# Editing an Antibody Fv Against the DNA Repair Protein RecO

The target is the DNA repair protein RecO from Candidatus Babeliales, and the binder is an antibody Fv with a heavy chain (HC) and a light chain (LC). The complexes are computed models and the binding outcomes are predictions drawn from them; nothing here was measured.

Target sequence: MEHFLISHAIVLKNWFPKKNKVTILHEQFGKINLFITEKHEASKLCNGSLIFCDIKKKESSYQCDFLDVYFIPFNPDTYDLYFVHDILKICLNFAPWQIMMQDIFTLILEIYQNLESVTSEQKKIHLLKLFLYLGIFPEDRLLYQIVVQGYRVDIDNIDQILYKALHYCWSSDQI

Starting binder sequences: VH: DVQLQESGPGLVKPSQSLSLTCSVTGYSITDNYLWNWIRQFPGNKLEWMGYIRSGGRTGYNPSLKNRVSITRDTSKNQFFLKLNSVTAEDTARYYCTRSKSNDAYWGQGTLVTVSA VL: DIVMTQSQKFMSTSVGDRVSITCKASQNVFFAFAWYQQKPGQSPKLLIYSVSNRYTGVPDRFTGSGSGTDFTLTINNMKSEDLADYFCQQEYSDPWTFGAGTKLELK

Folding the sequences together gives this model.
């Protein structure tokens, strides 16, 4: 039963008011564009929010009849805003449409639970893991060993790998 | 002011159906909230029974084994609980609530006794 | 079902004390966790939502903390009006479930 078990989502980008849509990473449906019936609720959704939504599929679009916000990862006094924006940008640009990405969804929720205590090195590992799950470095066995298997291999190399991936990610926006 | 008021019979015989009404003032039951039935047993144990959402979809506690149904009448701004085949173990105080993650209003509750 | 365990059913305390009430979930409930307060003869009232956020009108002396499966409600500078039953609740997965409650009593 779709609605009871798996109706949580992460807001990747709220396009309101220029477009009447919100791009979400839905726990069950993957990356989708959502039309929210309650427009005053839609206009207030922060990017990155963890929401609960009741979704009805309607031809080529998804309509939301119920919306609740559980967590907003924006508090500049306690949360690293740039880290959260990187997470959202990676998913917005590289998550496949309408494909369930359970590992990515769970990872983001676990990151959110530890946003106050996440270290700089942990942030790097989390971002690299997102890229790996999205197939950006599919054949880099060293990166897989460091990120997924937890090997302590050359930490200095991680910064260069991550910089290239993030540069690629943010450069895609310009296209 | 938001108010939720439970009403219905306080005494129900075993094997019959329990029917309760929640009358809502101050807000429309079509507003973007969850509209719940929750009961509290002797000894204070709380049990969520189910909800109806603003869009009309329902969710139920599987422990009630499909004995429960929640419906609404939007023209009267009321929602309803029906619990079939009751036993003495269904004796409890029944609350209707309006909730979101950051908000909750509870009615006063109504005591329902299941006894021969 | 997600089981919410409050291991202490009763806690004796004094006015002015710091009190900590704990709740353990049988699995991760992420941010879908709340604390309720219930005084005798009254309905439960929302106290803390989404783990750590105080509901409107709740005094600063109440704080919620925790992550994953282990949650704590802390009352700093306990007052006589805080004598009540306290219930934890999850709403991550159906059915929504409550802890059995912790009754706060005077010594």

Residues are numbered sequentially along each chain.

## The site

The modelled epitope joins a strand-rich surface to a neighbouring helix. HC lies over the target's F4, D54 and F66 to Y70, with E41 close by. LC covers H8, E27, L50, Y70 and F71, and reaches L109, Y112 and Q113 on the helix. The surface is therefore greasy and aromatic, with acidic residues around it. Each step below is compared with the working design, the best version so far.

## Step 1: LC N28Y/F30K/Y92L

All three edits are in LC. In CDR-L1, N28 hydrogen-bonds to target Q113 and F30 packs on L109 and Q113. In CDR-L3, Y92 packs on H8 and hydrogen-bonds to E27. Versus the working design, the N28Y/F30K/Y92L variant is probably the weaker binder, so none of the edits is kept. Y28 keeps the bond to Q113 and K30 gains a salt bridge with E27, but L92 only grazes H8. The likely cost is the loss of aromatic surface at 30 and 92, though the edits are not separated.

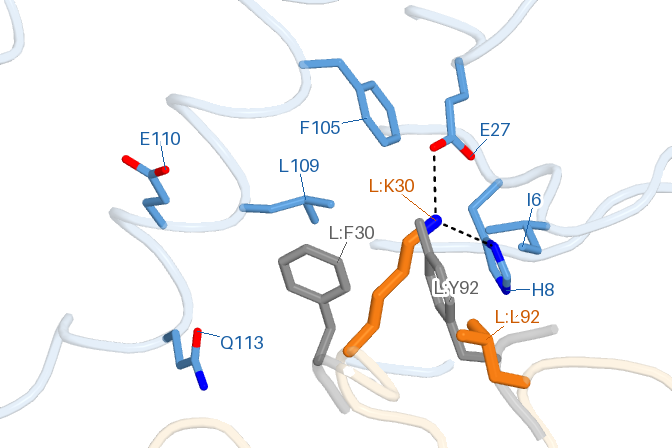
LC F30K and Y92L near target H8, E27, L109 and Q113, with old side chains gray, new ones orange and target residues blue. Here and below, any dashes link polar atoms that lie close in one sampled model; only those that persist from model to model count as bonds in the text.

## Step 2: HC Y33N

Y33, in CDR-H1, makes only slight contact with target F66. Applied to this binder, Y33N is predicted to be neutral for binding the target, and the working design stays unchanged. N33 touches F66 just as lightly, which probably explains the result. The salt bridge between HC K100 and target E41 also disappears, at no predicted cost.

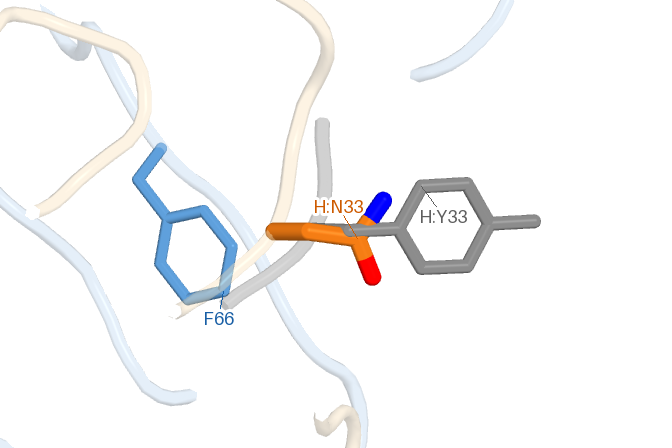
HC Y33N beside target F66.

## Step 3: HC N32M with LC Y92L/D94M

HC N32, in CDR-H1, hydrogen-bonds to target E41 and to the backbone of L67, and packs on F66. LC Y92 contacts H8 and E27 as before, while D94, also in CDR-L3, lies at the margin near F4. In the models, N32M/Y92L/D94M appears to impair binding to the target, and it is set aside. M32 packs among E38, E41, D65 and F66 but makes neither hydrogen bond. L92 still packs on H8, and M94 stays marginal. A nonpolar methionine probably cannot replace what N32 offers this polar edge, although Y92L may share the blame.

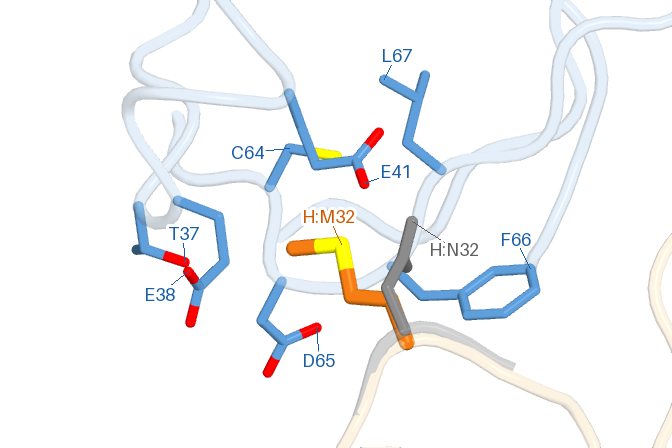
HC N32M among target E38, E41, D65, F66 and L67.

## Step 4: HC R53Y with LC F30Y/F31P

HC R53, in CDR-H2, packs on target D54 and F66 and forms a salt bridge with D54. In CDR-L1, F30 packs on L109 and Q113, and F31 on L50, F71, Y112 and Q113. The modelled R53Y/F30Y/F31P variant engages the target less strongly than the working design does, and is not carried forward. Y53 keeps its packing but not the salt bridge, and Y30 keeps only Q113. P31 reaches L50 and Y70 but leaves F71 and the helix. Proline's smaller side chain probably covers too little here, though this step alone cannot prove it.

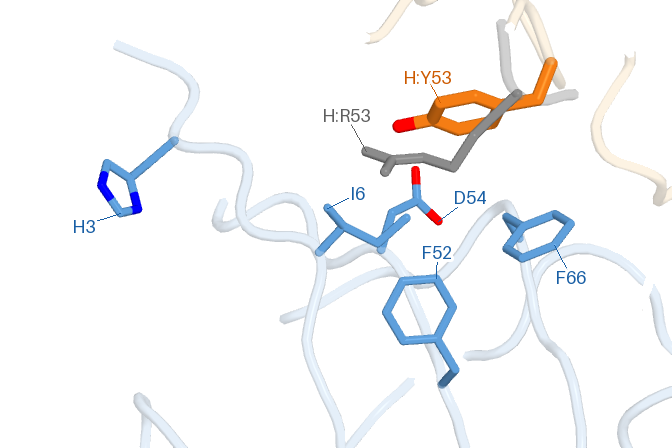
HC R53Y near target I6, D54 and F66.

## Step 5: HC L34Y/K100F with LC Y92R

HC L34, in CDR-H1, packs on target F66. HC K100, in CDR-H3, forms a salt bridge with E41 and packs on D68. LC Y92 still serves H8 and E27. With L34Y/K100F/Y92R, the binder likely ranks far below the working design, which stands. The model does not settle on a trustworthy arrangement, so new contacts cannot be read. Losing the lysine's positive charge near two acidic residues may contribute, but no single edit can be blamed.

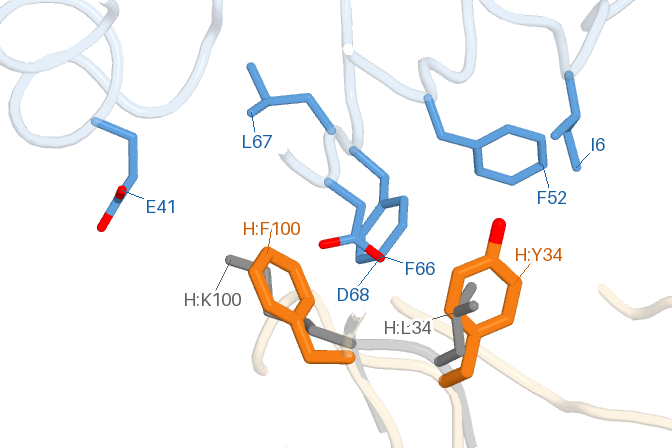
HC L34Y and K100F near target E41, F66 and D68.

## Step 6: LC Y92F

This edit removes only the hydroxyl of Y92, the CDR-L3 residue that packs on target H8 and hydrogen-bonds to E27. For the Y92F variant, the predicted binding affinity holds steady, and the tyrosine remains in the working design. F92 still packs on H8 without the bond to E27. The aromatic ring therefore seems to matter more here than the hydroxyl.

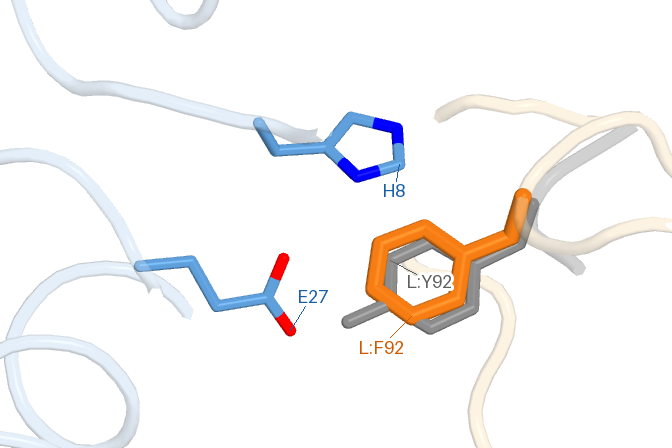
LC Y92F beside target H8 and E27.

## Step 7: HC G59N

G59 is in CDR-H2 and barely meets target F4. Versus the working design, the G59N variant is probably the stronger binder, and N59 is carried forward. Yet N59 itself only skims I6. HC R57 now packs on F4, but it did so in both neutral steps too, and LC F31 loses L50. The contacts do not explain the gain.

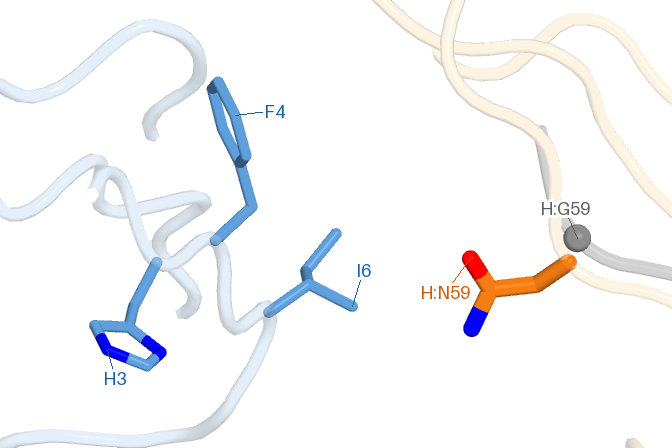
HC G59N near target F4 and I6.

## Step 8: HC Y51F

Y51, in CDR-H2, lightly touches target I6 and F52 in the new working design. Applied to this binder, Y51F is predicted to be detrimental to binding the target, so Y51 stays. F51 actually packs on I6, while LC E91 stops packing on Y70. Only a hydroxyl has been removed, so its polarity may matter, but the contacts at this position do not show how.

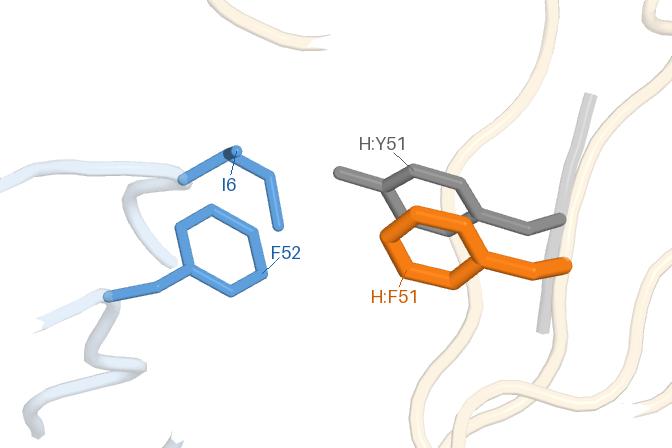
HC Y51F near target I6 and F52.

## Step 9: HC Y33L/S101Y with LC F30N

HC Y33 again grazes target F66. HC S101, in CDR-H3, hydrogen-bonds to D68 through both backbone and side chain, bonds to the backbone of V69 and packs on Y70. LC F30 packs on L109 and Q113. By prediction, Y33L/S101Y/F30N appears to impair binding to the target, and all three edits are dropped. Y101 keeps only the backbone bond to D68 and packs on V69 and I72. L33 has no lasting contact, and N30 trades packing for a hydrogen bond to Q113. The bulkier Y101 probably fits less well where a small serine can bond, but the other edits may also cost binding.

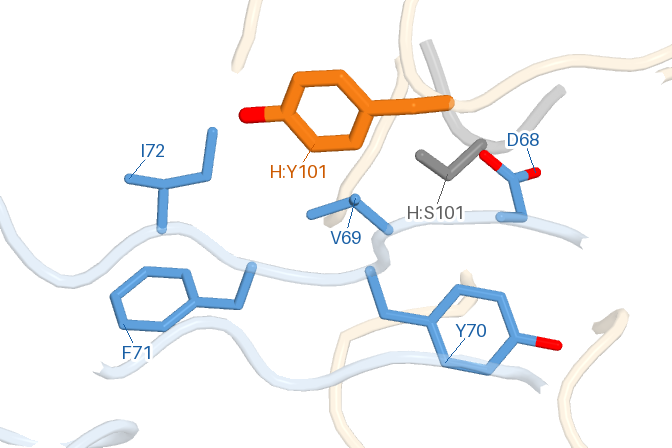
HC S101Y near target D68, V69, Y70 and I72, with the old binder laid onto the new pose.

## Step 10: HC Y51I/S54D with LC F31L

HC Y51 lightly touches target I6 and F52, and S54, also in CDR-H2, hydrogen-bonds to the backbone of D65. LC F31 packs on F71, Y112 and Q113. The modelled Y51I/S54D/F31L variant engages the target less strongly than the working design does, and it is rejected. L31 keeps its three partners and adds L50, whereas HC D54 has no stable contact and I51 only brushes I6. The lost S54 hydrogen bond is a plausible contributor; nothing at L31 itself looks harmful.

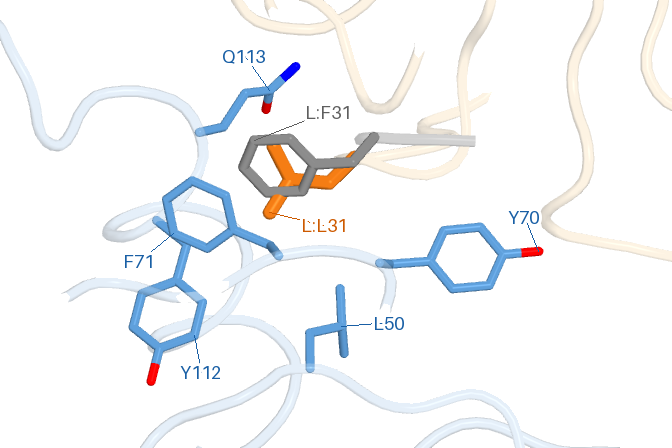
LC F31L among target L50, F71, Y112 and Q113.

## Step 11: HC Y51D/K100R with LC S50R

HC Y51 has the same light contacts, HC K100 packs on target D68, and LC S50, in CDR-L2, barely touches Y70. With Y51D/K100R/S50R, the binder likely ranks below the working design, which is retained. R100 forms salt bridges with E41 and D68, and R50 bonds to the backbone of V69 and packs on Y70. D51, however, has no steady contact. Extra salt bridges evidently do not guarantee a better prediction, and an acidic side chain probably suits the greasy I6 and F52 poorly.

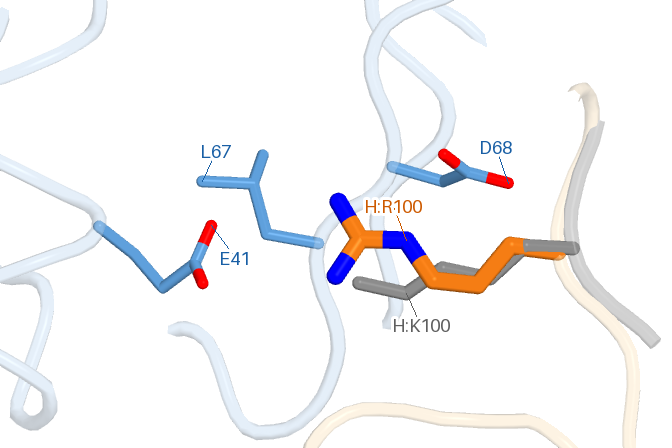
HC K100R near target E41 and D68.

## Step 12: HC Y51L/S54A with LC F31I

The same three positions as in step 10 change again: HC Y51 near target I6 and F52, HC S54 bonded to the D65 backbone, and LC F31 on F71, Y112 and Q113. For the Y51L/S54A/F31I variant, the predicted binding affinity declines sharply, and nothing is kept. L51 and A54 make no steady contact. I31 packs on L50, Y70 and F71 but leaves the helix. Alanine cannot make the side-chain hydrogen bond of S54, which probably accounts for part of the loss.

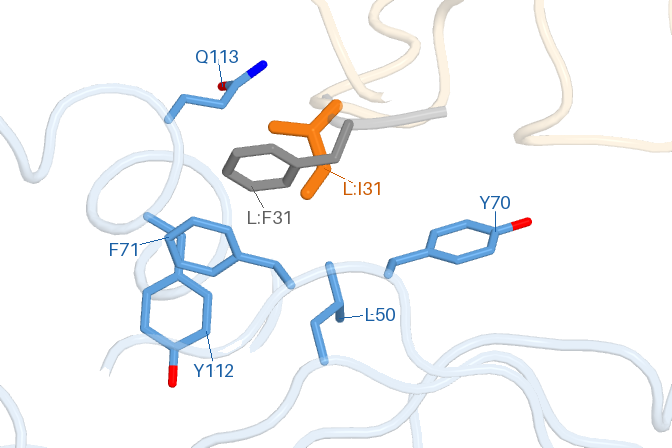
LC F31I among target L50, Y70, F71, Y112 and Q113.

## Step 13: HC L34F with LC F31Y/Y92V

HC L34 packs on target F66, LC F31 on F71, Y112 and Q113, and LC Y92 on H8 with a bond to E27. Versus the working design, the L34F/F31Y/Y92V variant is probably a much weaker binder, and the design does not move. No reliable placement emerges, so there are no contacts to explain the drop. A larger ring at 34 may not fit, but that remains a guess.

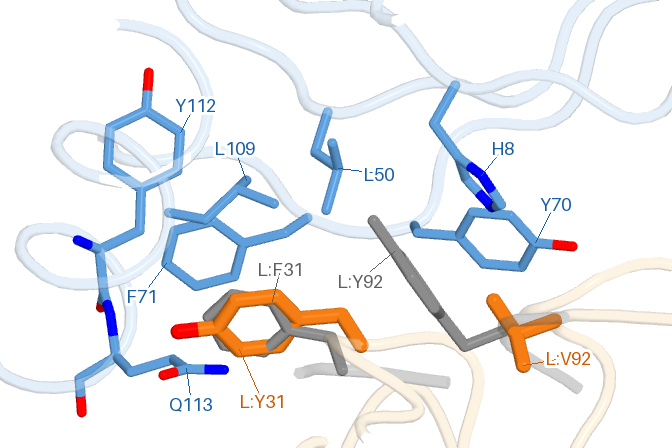
LC F31Y and Y92V near target H8, L50, F71, Y112 and Q113.

## Step 14: LC A32L

A32, in CDR-L1, packs on target Y70. Applied to this binder, A32L is predicted to be detrimental to binding the target, so alanine stays. L32 reaches L50 as well as Y70, but LC Y92 no longer packs on H8. The larger side chain possibly disturbs its neighbour.

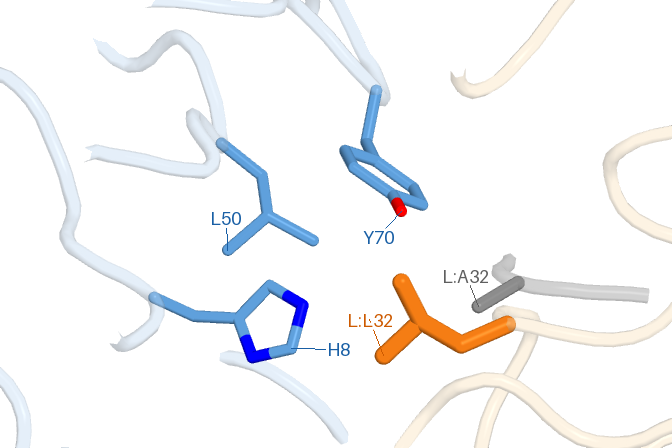
LC A32L near target H8, L50 and Y70.

## Step 15: HC R53Y with LC F30Y/E91Q

HC R53 packs on target I6 and D54 and forms a salt bridge with D54. LC F30 packs on L109 and Q113, and LC E91, in CDR-L3, packs on Y70. In the predictions, R53Y/F30Y/E91Q appears to improve binding to the target, and all three edits join the working design. Y53 packs on I6, D54 and F66 and hydrogen-bonds to D54. Y30 keeps both partners, and the backbone of Q91 bonds to Y70. Tyrosine's mix of ring and hydroxyl probably suits this partly greasy, partly polar surface, but the three gains cannot be separated.

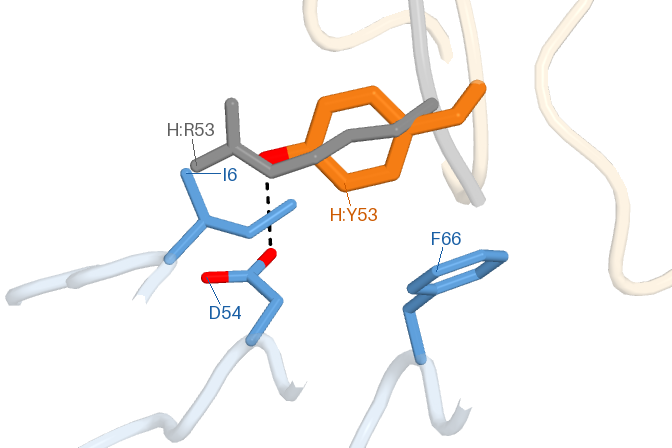
HC R53Y near target I6, D54 and F66.

## Step 16: HC N32S/L34I/Y51L

In CDR-H1, N32 packs on target F66 and bonds to the backbone of L67, and L34 packs on F66. In CDR-H2, Y51 lightly touches I6 and F52. The modelled N32S/L34I/Y51L variant engages the target less strongly than the working design does, and is discarded. I34 still packs on F66, but S32 only skims E41 and F66, and L51 has no steady contact. The shorter serine probably falls short of the L67 backbone, and Y51L may add to the loss.

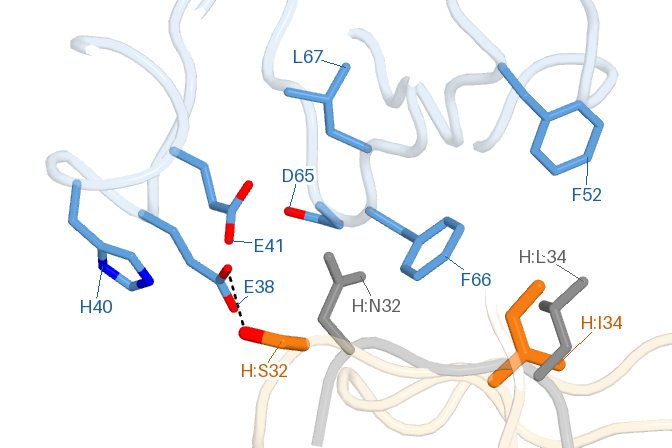
HC N32S and L34I near target E41, F66 and L67.

## Step 17: LC F31L/A32M/Y92R

LC F31 packs on target L50, F71, Y112 and Q113, A32 on Y70, and Y92 on H8. With F31L/A32M/Y92R, the binder likely ranks above the working design, and all three edits are adopted. L31 holds the same four partners, M32 spreads over H8, L50, Y70 and L109, and R92 forms a salt bridge with E27. Opposite charges at R92 and E27, with more nonpolar cover from M32, offer a likely reason, though the edits arrive together.

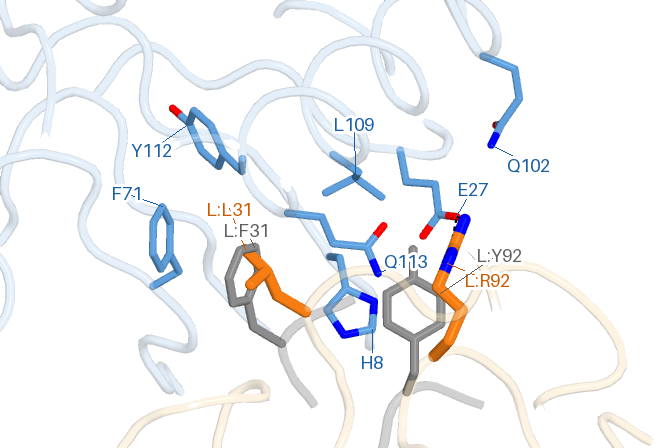
LC F31L and Y92R near target H8, E27, F71, Y112 and Q113.

## The final design

The last working design is the overall best, and it is predicted to bind far more strongly than the start. It carries HC R53Y and G59N with LC F30Y, F31L, A32M, E91Q and Y92R.

Final binder sequences: VH: DVQLQESGPGLVKPSQSLSLTCSVTGYSITDNYLWNWIRQFPGNKLEWMGYIYSGGRTNYNPSLKNRVSITRDTSKNQFFLKLNSVTAEDTARYYCTRSKSNDAYWGQGTLVTVSA VL: DIVMTQSQKFMSTSVGDRVSITCKASQNVYLMFAWYQQKPGQSPKLLIYSVSNRYTGVPDRFTGSGSGTDFTLTINNMKSEDLADYFCQQQRSDPWTFGAGTKLELK

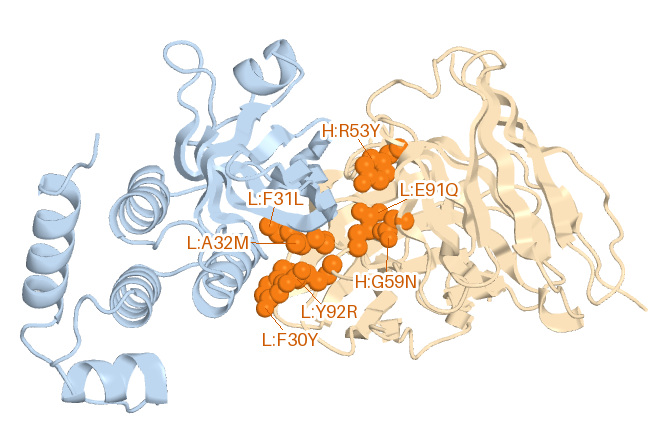
The whole final complex, target pale blue and binder pale orange, with the side chains that differ from the start as orange spheres.

## What this target wants from a binder

On HC, the predictions favor keeping N32 for the L67 backbone, L34 against F66, and small, polar S101 at D68 and V69. Replacements there always accompany a loss, though never alone. Y51 deserves most caution: phenylalanine fails by itself, and isoleucine, leucine and aspartate fail in company. S54 looks worth keeping for its bond near D65. Position 53 accepts tyrosine, while K100 is best left alone, since neither phenylalanine nor arginine helps. Its salt bridge with E41 seems dispensable.

On LC, position 30 favors an aromatic side chain over lysine or asparagine. Position 31 wants nonpolar cover for L50, F71 and the helix; leucine supplies it, while proline, isoleucine and tyrosine appear only in losing combinations. Position 32 depends on context: leucine alone hurts, yet methionine belongs to a winning trio. Position 92 tolerates a ring on H8 or, in the right setting, an arginine facing E27, but leucine and valine appear only in losing sets. The broad lesson is to cover the greasy centre, place positive charge by the acidic residues, and not assume that an added contact means a better binder.